Reading the interface of a nanobody against a DUF2267 protein

How do you grip a surface with so few charges to pair with? This site, on a DUF2267 domain-containing protein from Verrucomicrobiota, combines largely nonpolar helix faces with a loop rich in glycine and leucine. A nanobody has to cover those side chains without burying polar groups that lack a partner. All structures and outcomes here are predictions, untested by experiment.

Target sequence: MDQFIESLSARLNVAPEAAREAVKILLQFAQKYAAGTDFEKLIAQIPGATELLSEPVKSEGSNPLGGLLGGFLGGQTADAAKAFANLQAAGLSTPQITAFVQAFVEKSREVAGPEVIDGVIAKIPALQAFLKTA

Starting nanobody: DVQLQESGGGSVQAGGSLTLSCTASGLDSIFNVLGWYRQAPGKERELIATIFLGTLTDYKDSVQGRFIITRDNTGDNTKSTVTLQMNRLKPEDTAVYYCNTVDFARKKQTWGQGTRVTVSS

Folding the sequences together gives this model.
Amino acid sequence: MDQFIESLSARLNVAPEAAREAVKILLQFAQKYAAGTDFEKLIAQIPGATELLSEPVKSEGSNPLGGLLGGFLGGQTADAAKAFANLQAAGLSTPQITAFVQAFVEKSREVAGPEVIDGVIAKIPALQAFLKTA
Amino acid sequence: DVQLQESGGGSVQAGGSLTLSCTASGLDSIFNVLGWYRQAPGKERELIATIFLGTLTDYKDSVQGRFIITRDNTGDNTKSTVTLQMNRLKPEDTAVYYCNTVDFARKKQTWGQGTRVTVSS
Repeated sequence: MDQFIESLSARLNVAPEAAREAVKILLQFAQKYAAGTDFEKLIAQIPGATELLSEPVKSEGSNPLGGLLGGFLGGQTADAAKAFANLQAAGLSTPQITAFVQAFVEKSREVAGPEVIDGVIAKIPALQAFLKTA
Repeated sequence: DVQLQESGGGSVQAGGSLTLSCTASGLDSIFNVLGWYRQAPGKERELIATIFLGTLTDYKDSVQGRFIITRDNTGDNTKSTVTLQMNRLKPEDTAVYYCNTVDFARKKQTWGQGTRVTVSS
């Protein structure tokens, strides 16, 4: 975990505590949508990931979509909005969130292999679309 | 600032199809939810379809399976064209259709001026 966090923290100029919280938020999002063999393989390659998955989010942000869309959005879009708010509450700016998600995926490919990460991403349309757009 | 312009409205017989378009400009991040609302005469404006990141779509039950929202980005996140393909139209689909964007990061909403759709029985 420390090497994984340090790599992201240093690369993105994000405090180590904020980077750890961001990894937790992203892993919990991926757990919800991509549970399965590939996700388990990813977790096995990130030391301490199981602990992160069981920890409550410390930085609870307000839902950025609030009542604007009246609960119309499907679960993944709504959860992505909440994850974004939690990342902001952890201290990441909008450009930092964009870069962090990209770097998290790149680092995960390094530690777990591209086939494992492609399998995880295949189950997360929001992440697929984000990576194609960003 | 975000600018939205709708087009493609008109009159069609029940069972017919129409395609609405919305040109969005001035988008300053990828964190916009784009969508279509409609307002039938004497009714409140209702959200009927949304698209996020070009692929995450959500529909009101009354249009699910008949309407298809798509988004075409030009490779520039400041511009987008959003389409609403409306199939198997019914007289109750008669409304003014509005393009809308919600800036996810700024909690800001922008509206177009609307395009009228009339479906004759």

Numbering is sequential along each chain, not an antibody scheme. Residues belong to the nanobody unless labelled as the target's. Each mutant is built on, and compared with, the best design so far, called the baseline.

1. Leu53→Phe improves the modelled interface. In CDR2, leucine lies against target Ala126 and Ala129. The ring keeps the latter and reaches target Phe130, while its backbone hydrogen-bonds to target Thr133. Fuller coverage of this helix probably helps, and the mutant becomes the baseline.

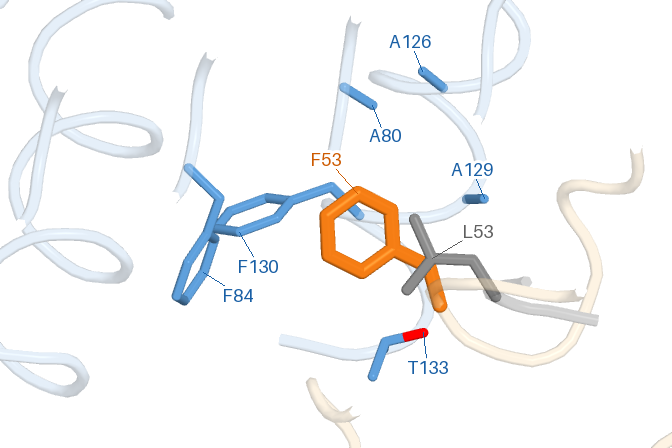
Leu53→Phe near target Ala129, Phe130 and Thr133, with the old side chain gray, the new one orange and target residues blue. Throughout, dashed lines are the polar contacts of just the one model drawn; the text goes by what most predictions agree on, which may be fewer bonds.

2. Asp58→Asn is predicted to weaken binding sharply. This CDR2 aspartate hydrogen-bonds to target Thr77 and the backbone of target Thr77 and Ala78. Asparagine loses those bonds and simply rests on target Phe72 and Leu73. In this setting, the neutral amide seems a poor substitute for the carboxylate.

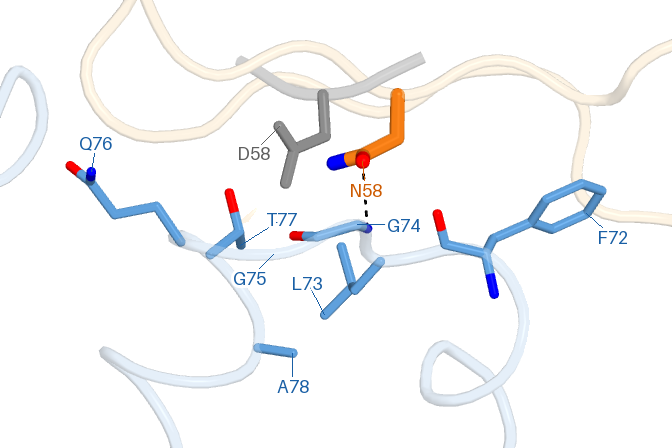
Asp58→Asn with target Phe72, Leu73, Thr77 and Ala78.

3. With Ile30→Tyr/Phe52→Tyr/Thr55→Ile/Lys107→Leu, the modelled interface deteriorates badly. No reliable pose emerges, so the new contacts are unknown. Baseline Phe52 sits against target Ala80, Ala81 and Phe84, where an added hydroxyl might go unpaired, but any of the edits could be responsible.

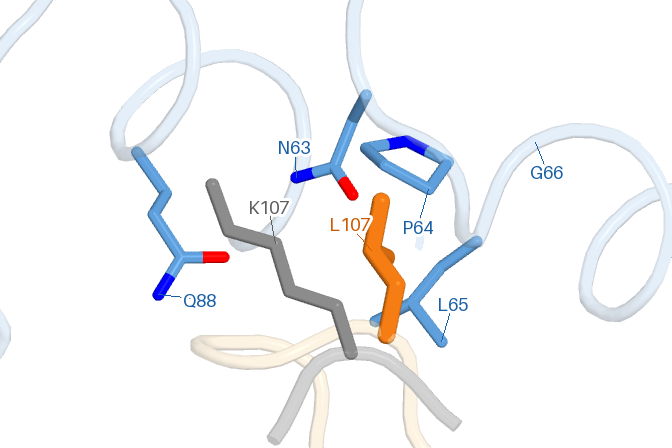
Lys107→Leu, overlaid on the baseline pose, near target Pro64 and Leu65.

4. Leu56→Lys makes the modelled interaction much weaker. This CDR2 leucine bridges two target segments, Gln76–Thr77 and Pro125–Ala126. With lysine the nanobody cannot be placed confidently, plausibly because a charge is costly among these uncharged neighbours.

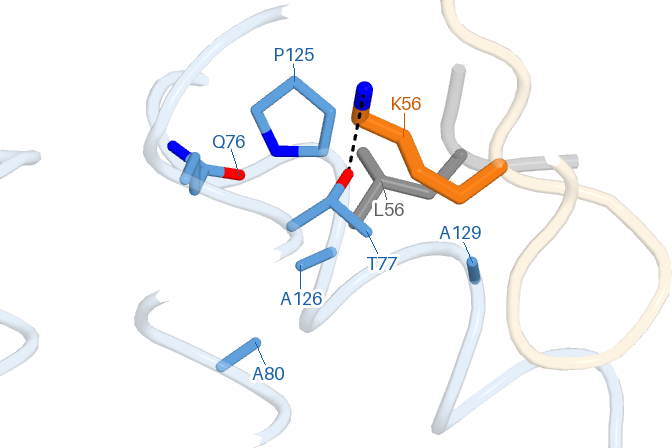
Leu56→Lys with target Gln76, Thr77, Pro125 and Ala126.

5. Val33→Thr/Asp58→Asn/Phe104→Trp is predicted to strengthen binding. In CDR3, the larger ring keeps target Ala81 and Phe84 and trades Leu65, Ala85 and a backbone bond to Gln88 for the target's Pro64 and Ala80. Position 33 in CDR1 leaves target Phe72 and only grazes target Leu65. Asn58, costly alone, now hydrogen-bonds to target Thr77, so its effect appears to depend on context. No edit can take sole credit, and all three carry forward.

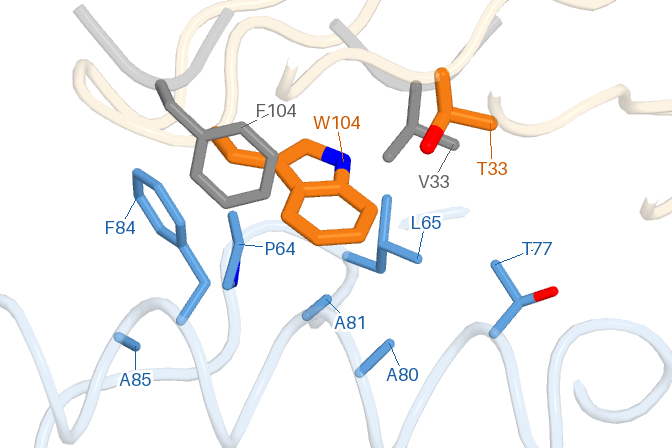
Phe104→Trp and Val33→Thr near target Pro64, Leu65, Ala80, Ala81 and Phe84.

6. After Phe31→Asn, the modelled interface deteriorates severely. The CDR1 ring nestles among target Phe84, Thr94, Ile97, Thr98 and Phe130, and the mutant has no dependable pose. A small polar amide presumably cannot fill this hydrophobic pocket.

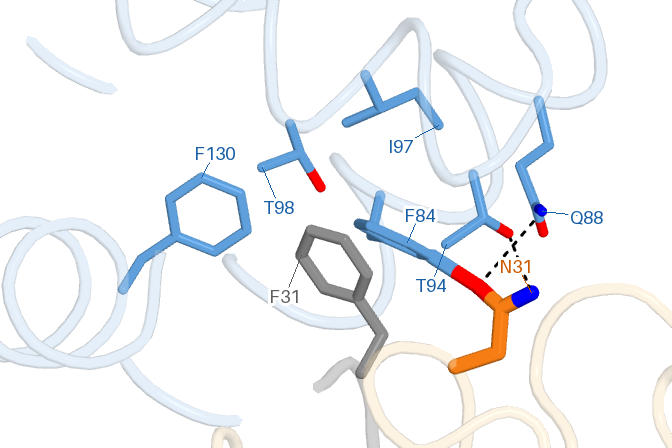
Phe31→Asn among target Phe84, Thr94, Ile97, Thr98 and Phe130.

7. Phe53→Val/Leu56→Thr/Asn58→Pro/Trp104→Phe leaves the modelled interaction far weaker. The pose shifts. Val53 reaches only target Ala126, Thr56 hardly meets the target, and Pro58 loses the bond to target Thr77. Phe104 still covers much of tryptophan's patch, so the thinner CDR2 contact is the likelier cause.

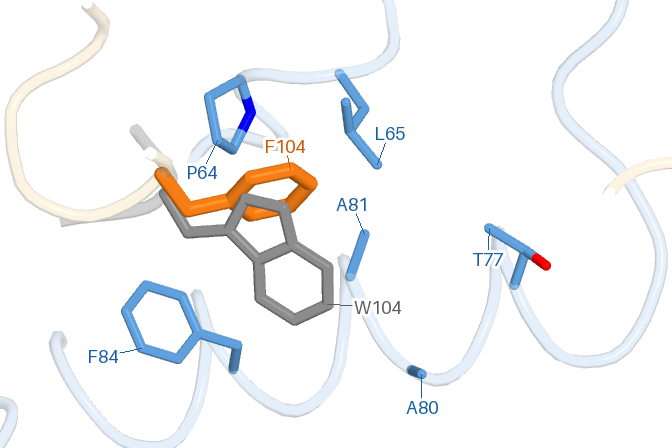
Trp104→Phe with target Pro64, Leu65, Ala81 and Phe84.

8. Phe52→Arg/Leu56→Val/Ala105→Gly is predicted to weaken binding greatly. No trustworthy pose remains. The edits put a charge where a ring meets target Thr77 and Ala80, shorten the bridging leucine, and remove a methyl group from target Phe84. Each could cost nonpolar contact.

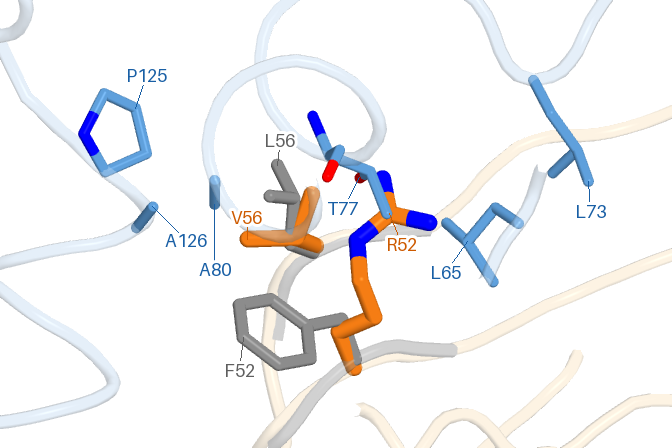
Phe52→Arg and Leu56→Val, overlaid on the baseline pose, near target Thr77, Ala80 and Ala126.

9. The Thr33→Ile/Trp104→Asn/Lys107→His mutant has a modelled interface that deteriorates markedly. Ile33 packs against target Leu65 and Leu69, but Asn104 gives up target Ala80 and Ala81, and His107 loses target Ser62. Asn58's hydrogen bond also goes. Losing the broad ring probably contributes.

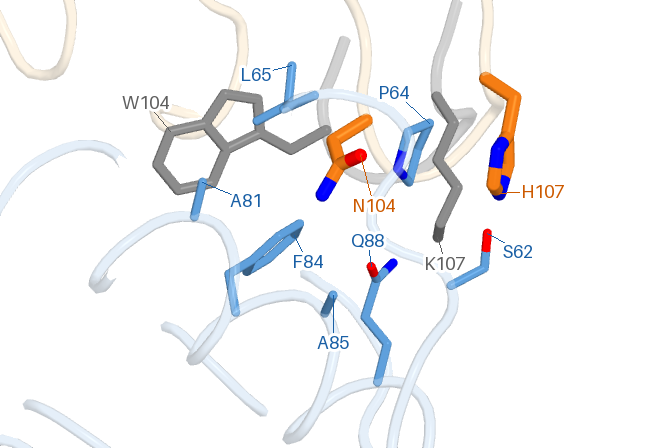
Trp104→Asn and Lys107→His near target Ser62, Pro64, Ala81 and Phe84.

10. With Thr55→Asn/Leu56→Arg/Ala105→Trp, the modelled interaction gets much weaker. The complex is too uncertain to show contacts. Arginine repeats the positive charge of mutant 4, and tryptophan may be too bulky where alanine already touches target Phe84.

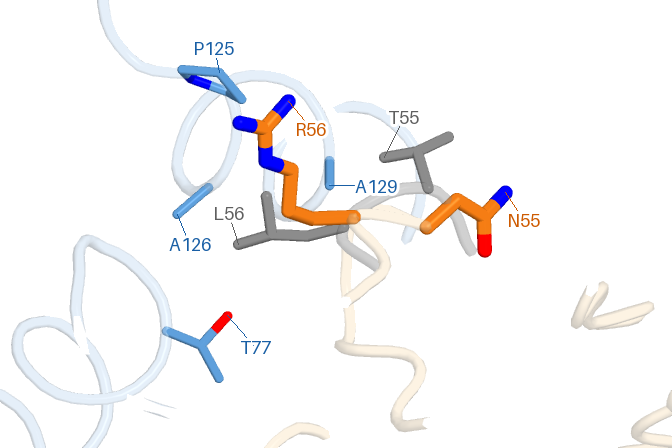
Leu56→Arg and Thr55→Asn, overlaid on the baseline pose, near target Thr77, Ala126 and Ala129.

11. Asn58→Trp/Tyr59→Phe/Trp104→Ala/Ala105→Leu is predicted to weaken binding drastically. No convincing placement is found. Ala104 cannot span the surface from target Pro64 to Phe84 as tryptophan does, and Trp58 replaces a small hydrogen-bonding group with a bulky ring. The individual costs cannot be separated.

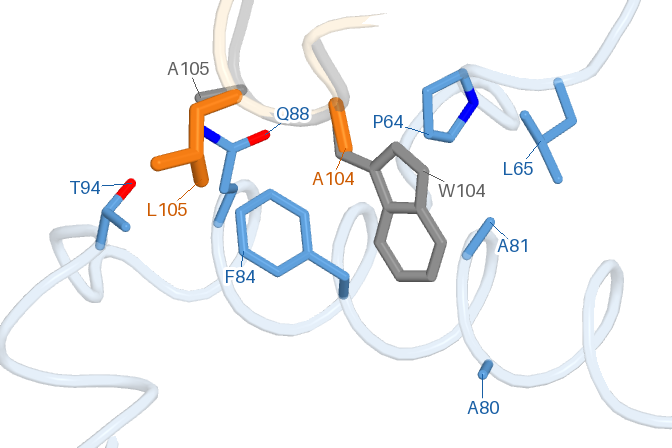
Trp104→Ala and Ala105→Leu, overlaid on the baseline pose, near target Pro64, Ala81 and Phe84.

12. Under Asp28→Ser/Phe53→Leu/Gly54→Lys/Lys107→Asp, the modelled interface deteriorates heavily. Yet Leu53 keeps the ring's partners, and Asp107 hydrogen-bonds to the backbone of target Leu65. Lys54 only brushes target Thr133, and Ser28 stays clear. Trp104 loses target Pro64 and Asn58 its hydrogen bond, but the contacts hardly explain so large a drop.

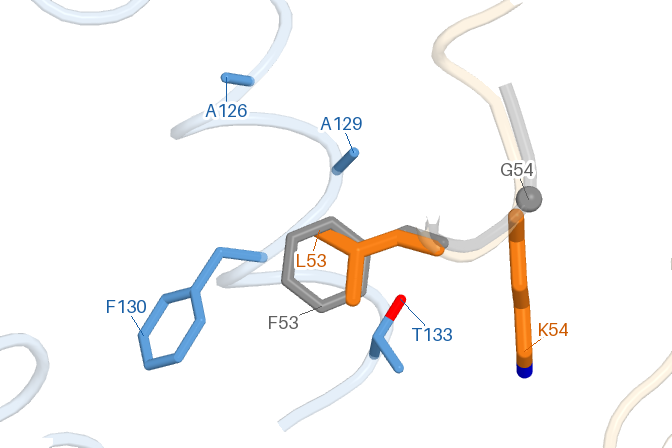
Phe53→Leu and Gly54→Lys with target Ala129, Phe130 and Thr133.

13. Thr33→Ile alone makes the modelled interaction weaker. Isoleucine sits more firmly on target Leu65, but Phe31 loses target Thr98, framework Leu47 loses target Leu73, and Asn58's bond disappears. Mutant 9 shows the same losses, suggesting that extra bulk here unsettles the surrounding fit.

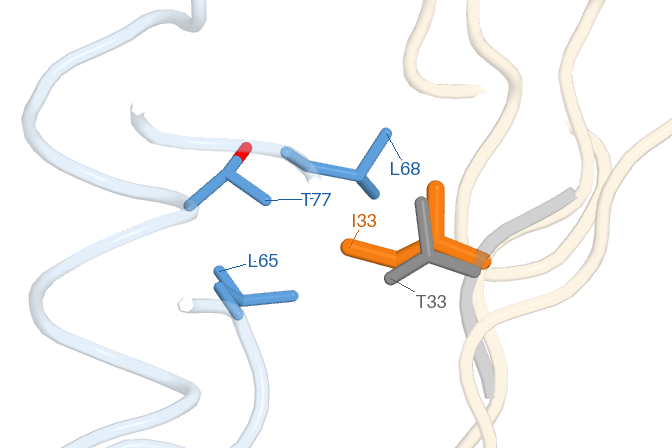
Thr33→Ile with target Leu65, Leu68 and Thr77.

14. Ser29→Pro/Phe53→Leu/Thr55→Glu/Lys107→Arg improves the modelled interface. Where threonine merely skims target Ala129, Glu55 packs on it and forms a salt bridge with target Lys132. Arg107 hydrogen-bonds to the backbone of target Pro64 and lies against target Leu68, while framework Tyr37 bonds to the backbone of target Gly70. Leu53 keeps the ring's contacts, and Pro29 makes little contact. The new polar links may together outweigh the loss of Asn58's bond. This becomes the baseline.

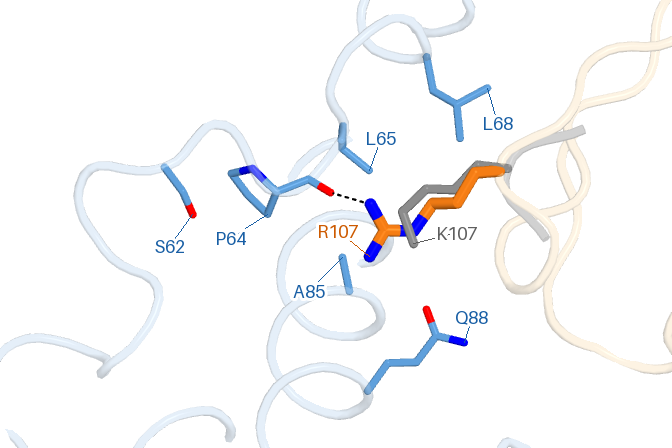
Lys107→Arg near target Ser62, Pro64 and Leu68.

15. Asp28→Ser/Pro29→Asn/Leu56→Met leaves the modelled interface essentially unchanged. Methionine keeps leucine's partners, target Gln76, Pro125 and Ala126. Asn29 picks up target Thr94 and Asn77 bonds to the backbone of target Thr133, perhaps offsetting the loss of Tyr37's bond. The baseline stays.

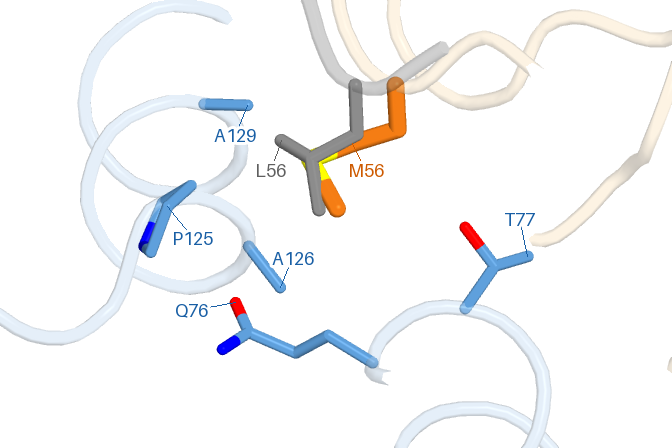
Leu56→Met with target Gln76, Pro125 and Ala126.

16. Pro29→Asn/Leu34→Met/Leu56→Met is predicted to weaken binding. Asn29 and Met56 sit much as in mutant 15, and Tyr37's bond is again lost. Position 34 has no steady contact with either side chain, so an indirect effect on CDR1 is possible. Asp28 also differs between these two mutants, which leaves the cause open.

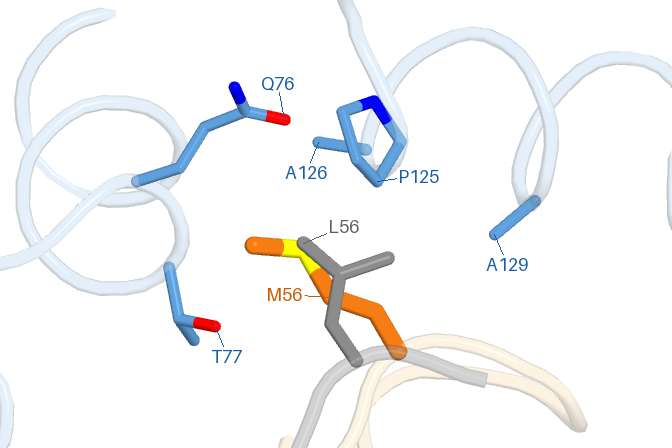
Leu56→Met near target Gln76, Thr77, Pro125 and Ala126.

17. With Asp28→Arg/Pro29→Thr/Phe31→Pro/Leu53→Val, the modelled interaction gets far weaker. Pro31 still touches target Phe84 and Phe130 but loses target Thr94. Val53 and Ile30 both let go of target Phe130, and Arg28 and Thr29 make no lasting contact. As mutants 6 and 7 suggest, smaller side chains seem to leave this region underfilled.

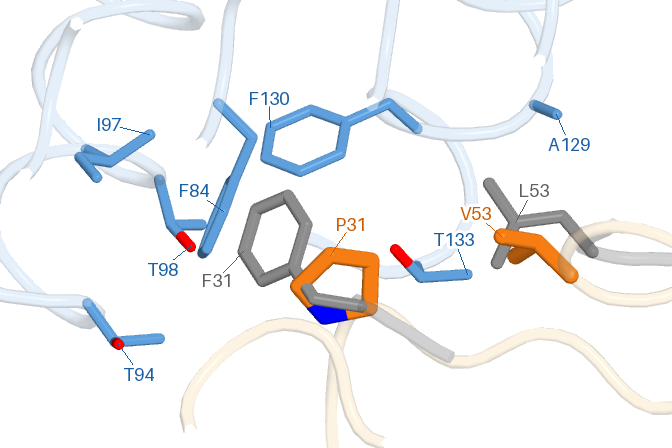
Phe31→Pro and Leu53→Val near target Phe84, Thr94, Phe130 and Thr133.

18. Leu56→Met alone makes no real difference to predicted binding. Both side chains contact target Gln76, Pro125 and Ala126, so a flexible nonpolar chain of similar size apparently does the same job. Arg107 gains a hydrogen bond to target Gln88 without evident benefit, and the baseline stands.

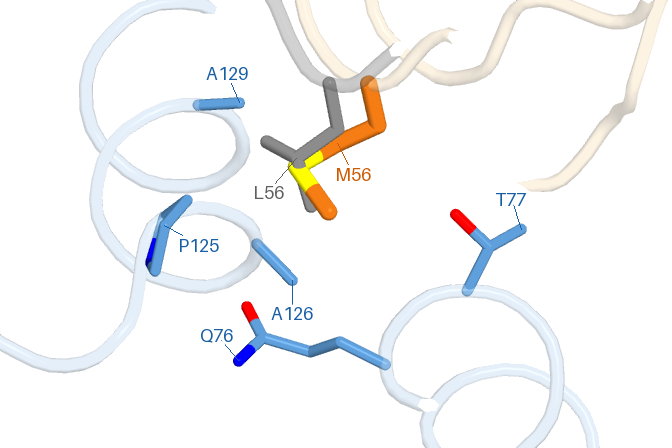
Leu56→Met beside target Gln76, Pro125 and Ala126.

The best design overall is mutant 14, which differs from the start by Ser29→Pro/Val33→Thr/Thr55→Glu/Asp58→Asn/Phe104→Trp/Lys107→Arg. Its interface is modelled with confidence and is much improved over the starting one.

Final nanobody: DVQLQESGGGSVQAGGSLTLSCTASGLDPIFNTLGWYRQAPGKERELIATIFLGELTNYKDSVQGRFIITRDNTGDNTKSTVTLQMNRLKPEDTAVYYCNTVDWARRKQTWGQGTRVTVSS

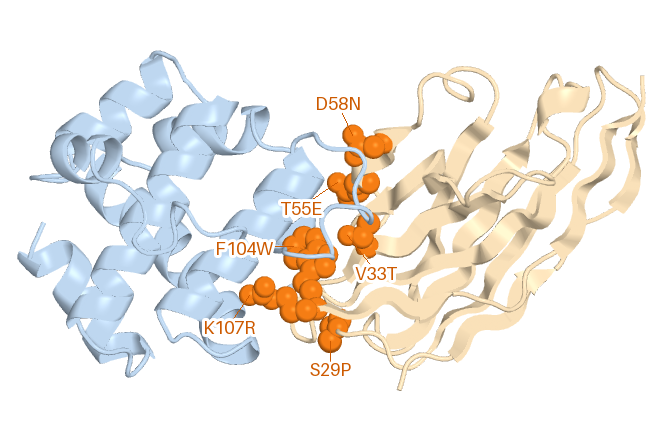
The final complex, with the target pale blue, the nanobody pale orange and side chains that differ from the start as orange spheres.

For this target, the predictions favor a nonpolar core. Keep Phe31 between target Phe84 and Phe130, and a broad aromatic at 104 over target Ala80, Ala81 and Phe84. Position 53 suits leucine or phenylalanine against target Ala129 and Phe130, while 56 takes leucine or methionine beside target Pro125 and Ala126. Ile30, Phe52 and Ala105 add helix contacts, and Leu47, Thr50 and Val102 cover the target's loop.

Around that core, the predictions favor polar groups with a partner: Glu55 with target Lys132, and Arg107 and Tyr37 with the loop's backbone, though these gains arrive only as a group. They argue against a small polar residue at 31, a positive charge at 56 and isoleucine at 33. Valine at 53 and small residues at 104 also look unfavorable, but appear only alongside other edits. At 58, judge aspartate against asparagine in context, since the same swap is costly alone yet belongs to the best design.